# Reshaping a nanobody against a DUF5678 protein

A tyrosine sits on a strand of the DUF5678 domain-containing protein from *Methanococcus maripaludis*, with leucine and valine side chains nearby. This patch was the binding site for a nanobody that a script altered in successive trials, each compared with the best design so far, the baseline. All structures and outcomes here are predictions from a model, and none has been checked in the lab.

Target sequence: MPQGTLFNLKMGYNVVNGIKKPRLQLPRTYDSWIGEYVYISSVNGNIVLSISKLNESDVKRKISYFSNAKVKRPVIVIPDEYSSWVECPILVRIYNCGLIVVAKSE

Starting nanobody: EVQLVESGGGLVQPGGSLRLSCAASGRFVSYFPMGWYRQAPGKGRELVAGISSDGGSTGYADSVKGRFTISRDNAKNTLYLQMNSLRPEDTAVYYCAFNISVTDSVYDLDYAYWGQGTLVTVSS

Folding the sequences together gives this model.
């Protein structure tokens, strides 16, 4: 049986110099992950975020939050090569061991 | 890093048996489906068998049903293929394959990780 929890979400963004930059906002139930680091990989077109490297070239990102909200939500800055995913519906499967798999919905 | 290493290939007579193994490395390998593919000389790779992450679902190519059995041991991060009643047309390089996706399908997987392969030769 698959162990991860599946969510239907939308890829978020920040605006930087007029350009929408992709960000992944996790459900608030994962707020204890704020401050931890993940490595981000591209695996067969999917975004994979993991506490362990999957590939040597993986980039490292801190799980952060927006400080202007009453309730902190975990947020991860997604590399710019995924800018076309901004505002697209996504499937996100989250494993409590520290693995997140993200695919575009279609 | 994810790595896959196949072993157990060799020369065997028709009607014989072989057991292939694939030693997988990587922290999350047991979370996702795996499969065996083969490639005969001059042909494309074809799916032989697939298995779900927990081993509860399996799928086989029609040409090997009833003769081959796929299994996995997630405590050892190892994938197996038991090949019985081997025929000359089973001669091929056999590859272990692995992907990470949001689904747990045993068929029609796009694979991102492959082993180097192990040669199986079935000949008199």
């Amino acid at each position: 049986m698959p162990q991860g929890t599946l969510f239907n979400l939308k890829m978020g963004y920040n605006v930087v110099n007029g350009i929408k930059k992709p960000r992944l906002q996790l459900p608030r139930t994962y707020d204890s992950w704020i401050g931890e680091y993940v490595y981000i990989s591209s695996v067969n077109g999917n975004i994979v975020l993991s506490i362990s490297k999957l590939n040597e070239s993986d980039v490292k990102r801190k799980i952060s939050y927006f400080s202007n909200a009453k309730v902190k939500r975990p947020v991860i800055v997604i590399p710019d090569e995924y800018s076309s995913w901004v505002e697209c519906p996504i499937l996100v499967r989250i494993y409590n061991c520290g693995l997140i798999v993200v695919a575009k919905s279609e | 890093e994810v790595q896959l290493v196949e072993s157990g290939g060799g020369l065997v007579q028709p009607g014989g048996s072989l057991r292939l193994s694939c030693a997988a490395s990587g922290r999350f390998v047991s979370y996702f489906p795996m499969g065996w593919y083969r490639q005969a000389p001059g042909k494309g790779r074809e799916l032989v068998a697939g298995i779900s992450s927990d081993g509860g679902s399996t799928g086989y190519a029609d040409s090997v049903k009833g003769r081959f059995t796929i299994s996995r041991d997630n405590a050892k991060n190892t994938l197996y293929l038991q090949m019985n009643s081997l025929r000359p047309e089973d001669t091929a390089v056999y590859y272990c394959a692995f992907n990470i996706s949001v689904t747990d399908s045993v068929y029609d997987l796009d694979y991102a990780y492959w082993g180097q392969g192990t040669l199986v030769t079935v000949s008199s």

Residues are numbered sequentially along each chain, without an antibody numbering scheme. At the start, the nanobody's CDR1 lay against target I51, Y95, C97, L99 and V101, while CDR3 reached target N44, V48, N55, R93, V101 and A103.

## Trial 1: S57→R

The nanobody's S57, in CDR2, had no consistent contact with the target. The calculation was indifferent to arginine there, and the baseline stayed. The longer side chain found no lasting partner either, which probably explains the tie.

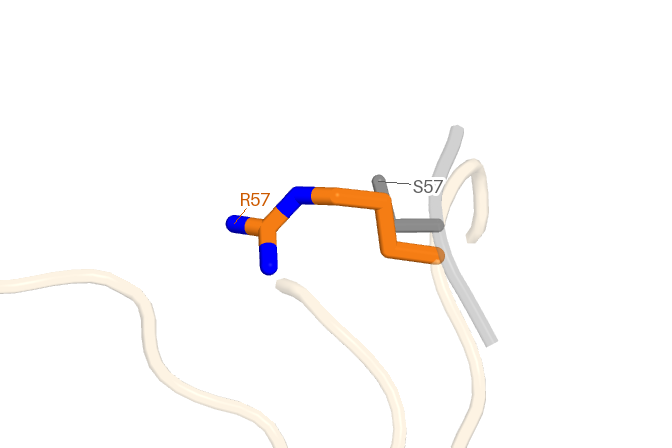
S57→R, with no target residue near enough to draw; in the close-ups, old side chains are gray, new ones orange and target residues blue. Each close-up shows one of several predicted models, with close polar atoms joined by dashes; the text goes by what most predictions agree on, which may be fewer bonds.

## Trial 2: D104→Y/D110→H/Y113→L

In CDR3, D104 grazed target P2, the backbone of D110 hydrogen-bonded to target N44, and Y113 hydrogen-bonded to target N55. The combination was strongly disfavored by the calculation and was dropped. No reliable bound arrangement emerged, and the loss could not be assigned to any one substitution.

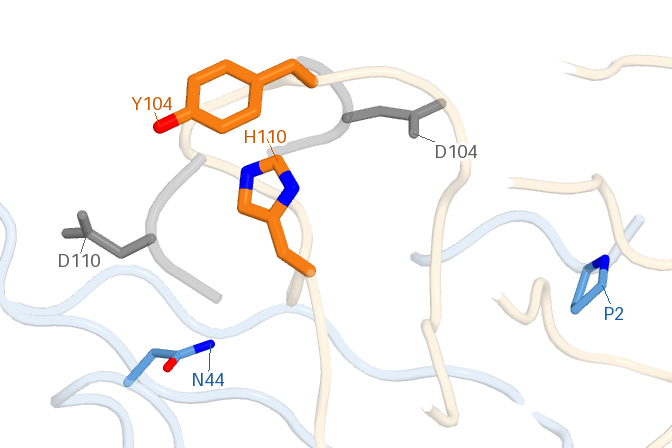
D104→Y and D110→H beside target P2 and N44.

## Trial 3: Y31→R/F32→W/D54→Q

In CDR1, Y31 rested on target Y95 and C97, and F32 on target Y95, L99 and V101. CDR2's D54 touched target M1 and hydrogen-bonded to its backbone. The calculation heavily disfavored this set, and could not place the variant with confidence. A charge and a larger ring may have suited the nonpolar patch poorly, though the loss of D54 could also have mattered.

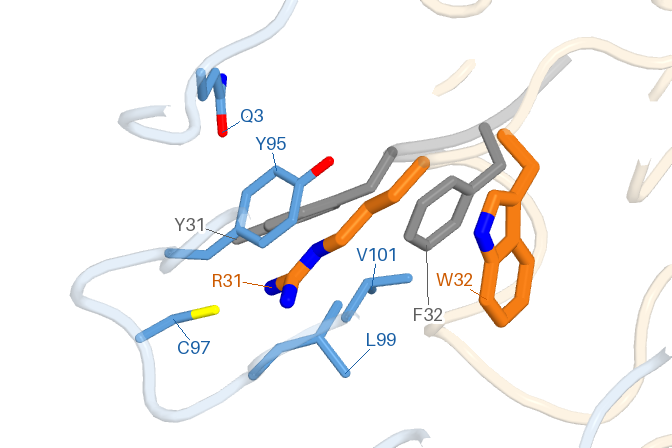
F32→W and Y31→R, overlaid on the earlier pose, with target Y95, C97, L99 and V101.

## Trial 4: Y31→D

This time the nanobody's Y31, the ring against target Y95 and C97, was changed alone. Aspartate was strongly disfavored and left the docking uncertain. A short, charged side chain is costly to remove from water, and it likely offered little to cover the target's tyrosine.

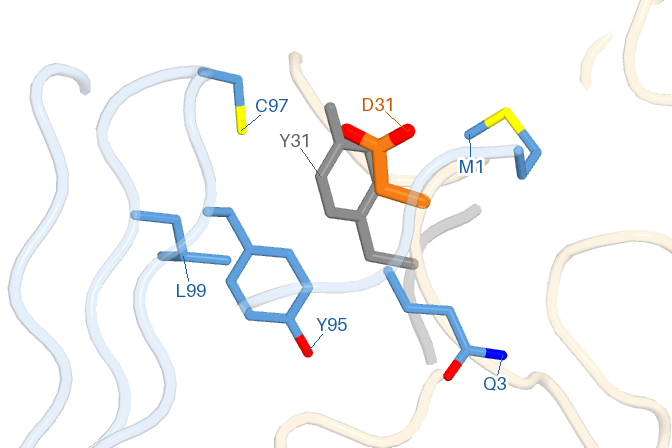
Y31→D near target Y95, C97 and L99.

## Trial 5: Y113→F

Phenylalanine removed the hydroxyl from the nanobody's Y113, the hydrogen-bond partner of target N55. The result was neither favored nor disfavored, so tyrosine stayed. F113 lay against target V43 instead, suggesting that the hydrogen bond was dispensable as long as the ring remained.

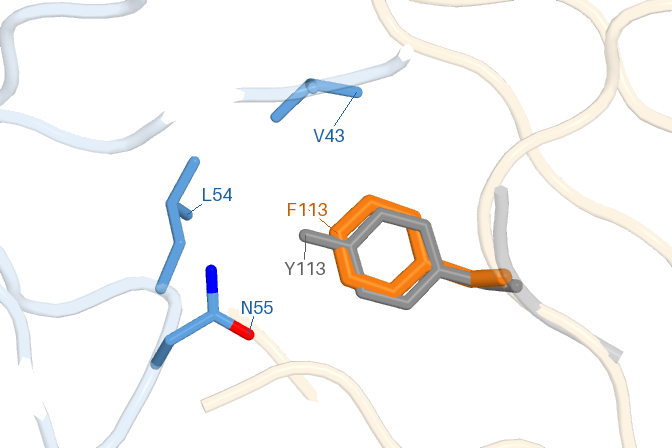
Y113→F with target V43, L54 and N55.

## Trial 6: S101→N

The nanobody's S101, in CDR3, only brushed target N46 and V101. Asparagine made no real difference to the calculation and was not kept. It brushed the same residues, as might be expected when one small polar side chain replaces another at a marginal contact.

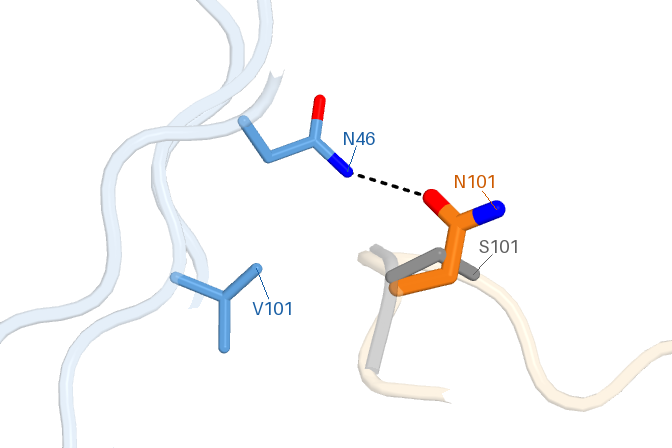
S101→N beside target N46 and V101.

## Trial 7: I100→V/S101→G/Y113→I

All three substitutions made CDR3 side chains smaller. I100 had leaned on target V48 and V101, S101 had skimmed target N46 and V101, and Y113 had bonded to target N55. Together they were disfavored, with no dependable pose. Less nonpolar bulk or a floppier loop could have been responsible, but the trial did not separate them.

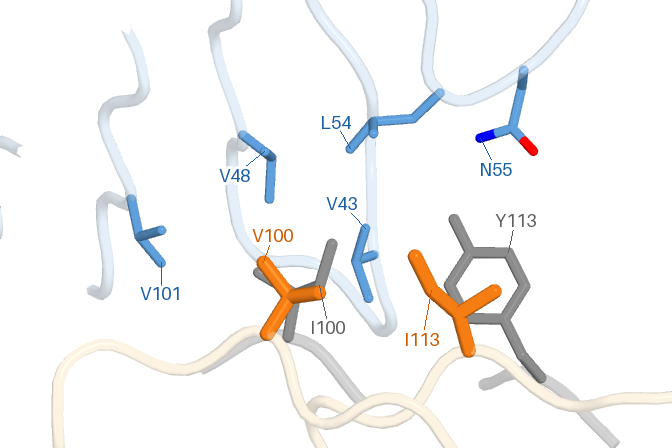
I100→V and Y113→I among target V43, V48, L54, N55 and V101.

## Trial 8: Y113→R

Arginine replaced the nanobody's Y113, which hydrogen-bonded to target N55. The calculation disfavored it and settled on no clear binding mode. Arginine can donate hydrogen bonds, so this result, together with the tolerated phenylalanine, suggested that the aromatic ring was what mattered.

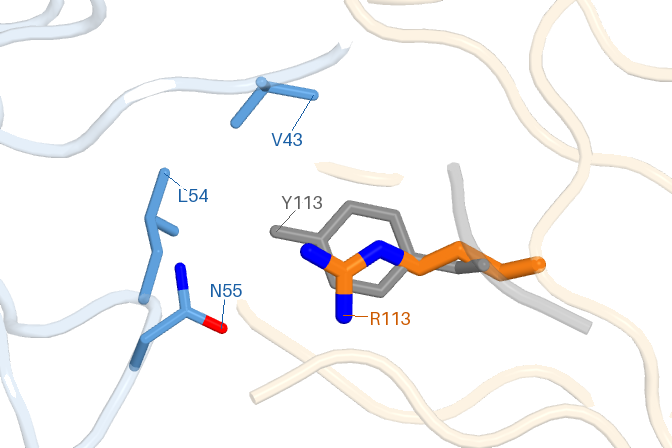
Y113→R near target V43, L54 and N55.

## Trial 9: V102→G

CDR3's V102 sat against target V101 and A103, and its backbone hydrogen-bonded to target R93. Glycine was sharply disfavored, and the complex could no longer be modelled with confidence. Removing the side chain probably cost nonpolar contact and loosened the backbone that made the bond.

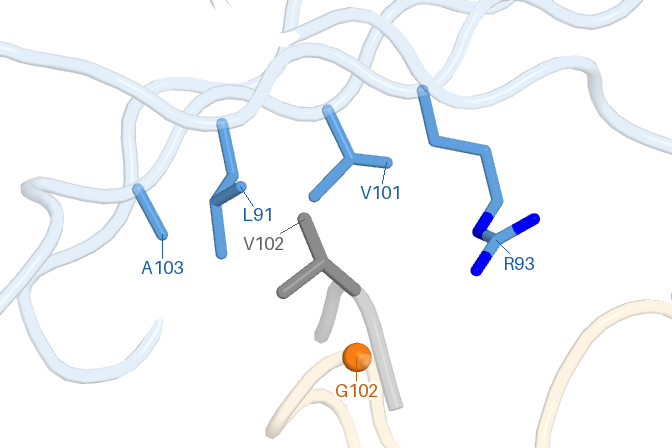
V102→G, overlaid on the earlier pose, with target L91, R93, V101 and A103.

## Trial 10: F28→Y/Y31→L/V102→I

In CDR1, F28 covered target C97 and L99, and Y31 met target Y95 and C97. In CDR3, V102 touched target V101 and A103 and bonded through its backbone to target R93. This trio was favored by the calculation and became the baseline.

Y28 kept the old contacts and extended to target S50 and L54, while L31 held on to target Y95 alone. I102 preserved everything valine had done and also nestled against target L6, L91 and R93. Fuller coverage of the target's strands was a plausible reason, although no single substitution could take the credit.

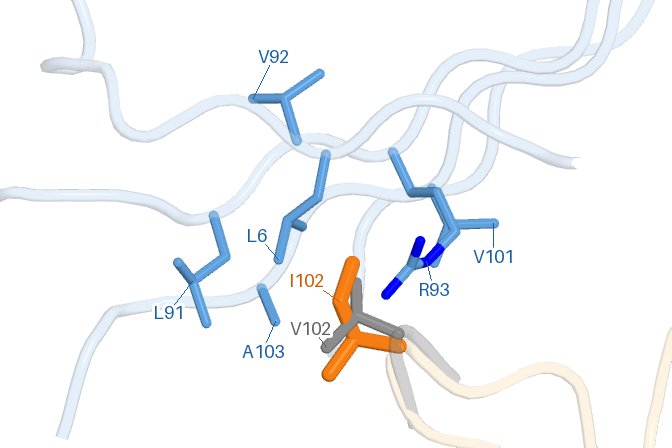
V102→I among target L6, L91, R93, V101 and A103.

## Trial 11: Y28→D

The nanobody's new Y28 spanned target S50, L54, C97 and L99. With aspartate in its place, the design was strongly disfavored and had no trustworthy pose. The carboxylate was presumably too short and too polar for a surface that had accommodated phenylalanine and tyrosine.

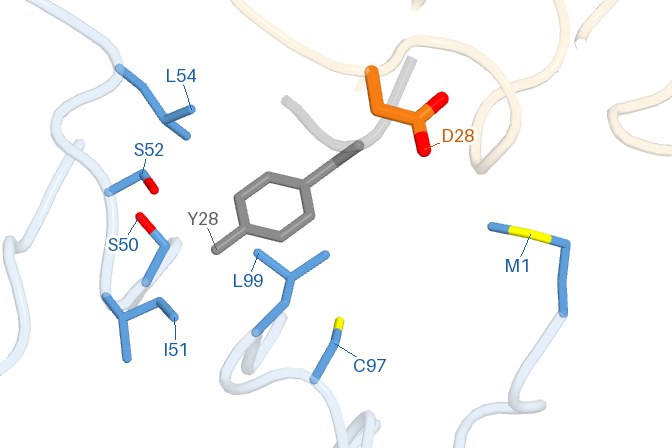
Y28→D, overlaid on the earlier pose, with target S50, L54, C97 and L99.

## Trial 12: L31→I

The nanobody's L31, resting on target Y95, was exchanged for its isomer. The calculation disfavored isoleucine, and leucine stayed. I31 still met target Y95 and added target P2, while the nanobody's I100 picked up target L54. These gains did not explain the result; branching next to the backbone, which both leucine and tyrosine lack, may have strained CDR1.

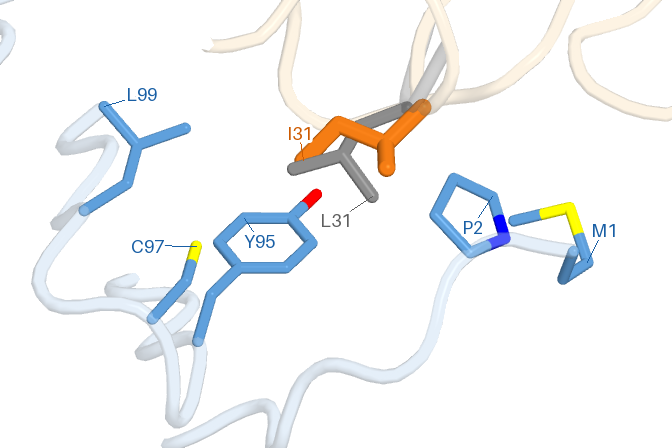
L31→I beside target P2, Y95, C97 and L99.

## Trial 13: Y28→E/D110→N/Y111→L

The nanobody's Y28 lay across target S50, L54, C97 and L99. In CDR3, D110 touched target N44 and bonded to it through the backbone, while Y111 scarcely reached it. The set was heavily disfavored, and its placement was uncertain. The acid at position 28 was a likely culprit given the aspartate result, but the CDR3 substitutions may have contributed.

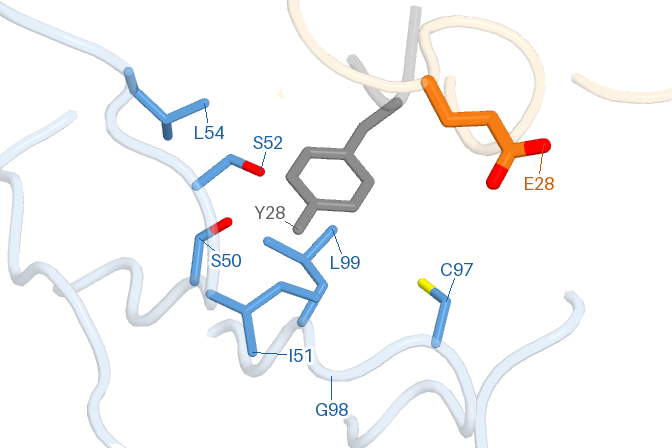
Y28→E with target S50, L54, C97 and L99.

## Trial 14: Y111→P

Proline replaced CDR3's Y111, which made only glancing contact with target N44. The calculation favored the substitution, and it was carried forward. P111 was just as peripheral, and the nanobody's N99 lost a hydrogen bond to target N44, so the contacts did not account for the gain. Proline restricts the backbone and may have steadied the loop.

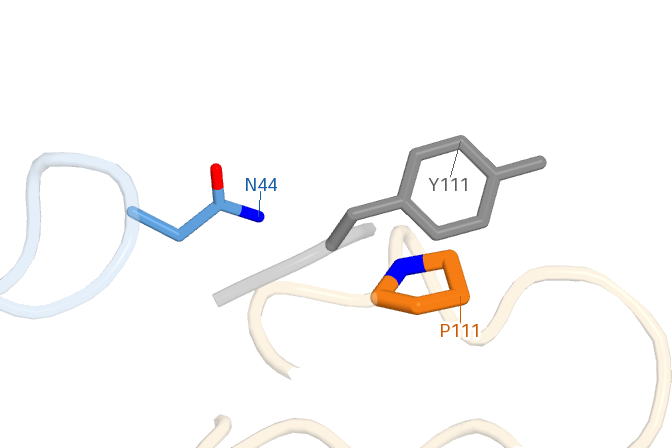
Y111→P next to target N44.

## Trial 15: L31→I

With P111 in place, isoleucine was tried again for the nanobody's L31, still against target Y95. Once more it was disfavored.

I31 touched target P2 and Y95, the nanobody's I100 reached target L54, and its N99 regained the bond to target N44. However, the nanobody's F32 lost target V101, and its I102 lost the backbone bond to target R93. The different branching may have nudged the nanobody off these central contacts.

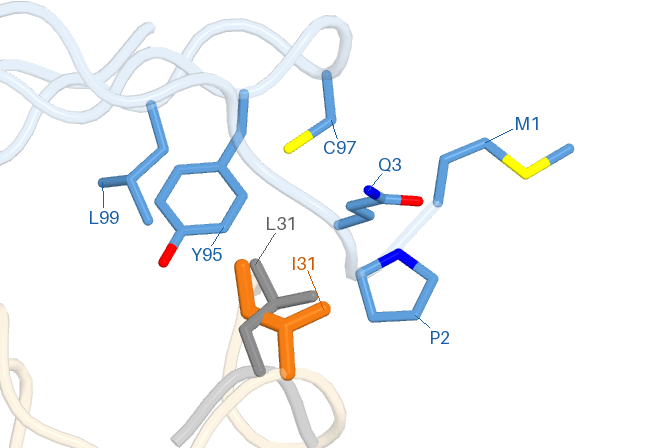
L31→I near target P2, Q3, Y95 and C97.

## Trial 16: I100→Y

CDR3's I100 now leaned only on target V48. Tyrosine was favored by the calculation, giving a new baseline. Y100 spread across target V43, V48 and L54, and the nanobody's framework residue E1 gained a backbone-to-backbone hydrogen bond with target L54. The broad ring probably covered this nonpolar cluster more fully than isoleucine could.

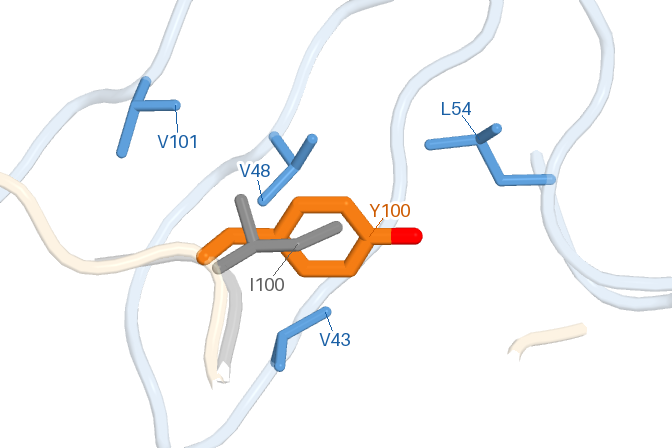
I100→Y among target V43, V48, L54 and V101.

## Trial 17: I102→E

The nanobody's I102 fitted among target L6, L91, R93, V101 and A103, with its backbone bonded to R93. Glutamate was strongly disfavored and was discarded. E102 kept the backbone bond but packed only against target A103. Despite the nearby arginine, no salt bridge appeared, and the site seemed to need a hydrophobic side chain.

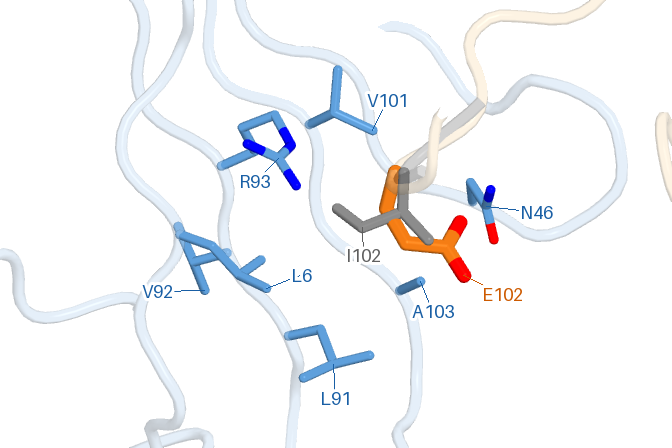
I102→E with target L6, L91, R93, V101 and A103.

## What this target wants

The best design came from trial 16 and carried F28→Y/Y31→L/I100→Y/V102→I/Y111→P. The calculation strongly favored it over the starting nanobody and modelled its interface with confidence.

Final nanobody: EVQLVESGGGLVQPGGSLRLSCAASGRYVSLFPMGWYRQAPGKGRELVAGISSDGGSTGYADSVKGRFTISRDNAKNTLYLQMNSLRPEDTAVYYCAFNYSITDSVYDLDPAYWGQGTLVTVSS

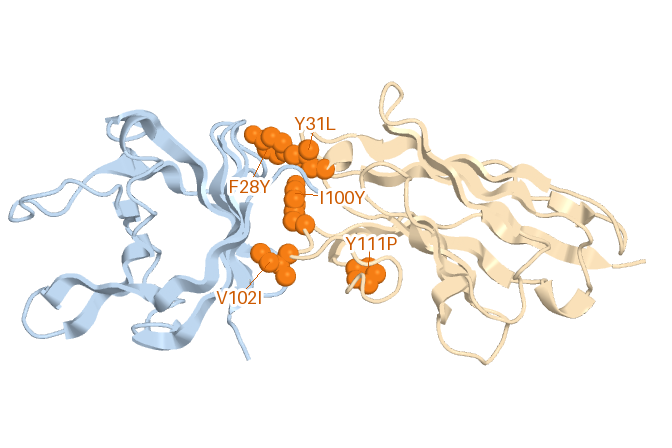
The whole final complex, with the target pale blue, the nanobody pale orange and side chains that differ from the start as orange spheres.

The predictions favor covering the target's nonpolar strands from both CDR1 and CDR3. In CDR1, that means an aromatic residue at 28 over target L54, C97 and L99; in the final model, the tyrosine there also hydrogen-bonded to target S50. Leucine suited position 31 against target Y95, and F32, never changed alone, bridged target Y95, L99 and V101.

In CDR3, the predictions favor tyrosine at 100 over target V43, V48 and L54, and a branched hydrophobic residue at 102 near target L91, V101 and A103, with its backbone bonded to target R93. Proline suited position 111, and either tyrosine or phenylalanine served at 113.

The substitutions to avoid, by these calculations, are acids at nanobody positions 28, 31 and 102, glycine at 102, isoleucine at 31 and arginine at 113.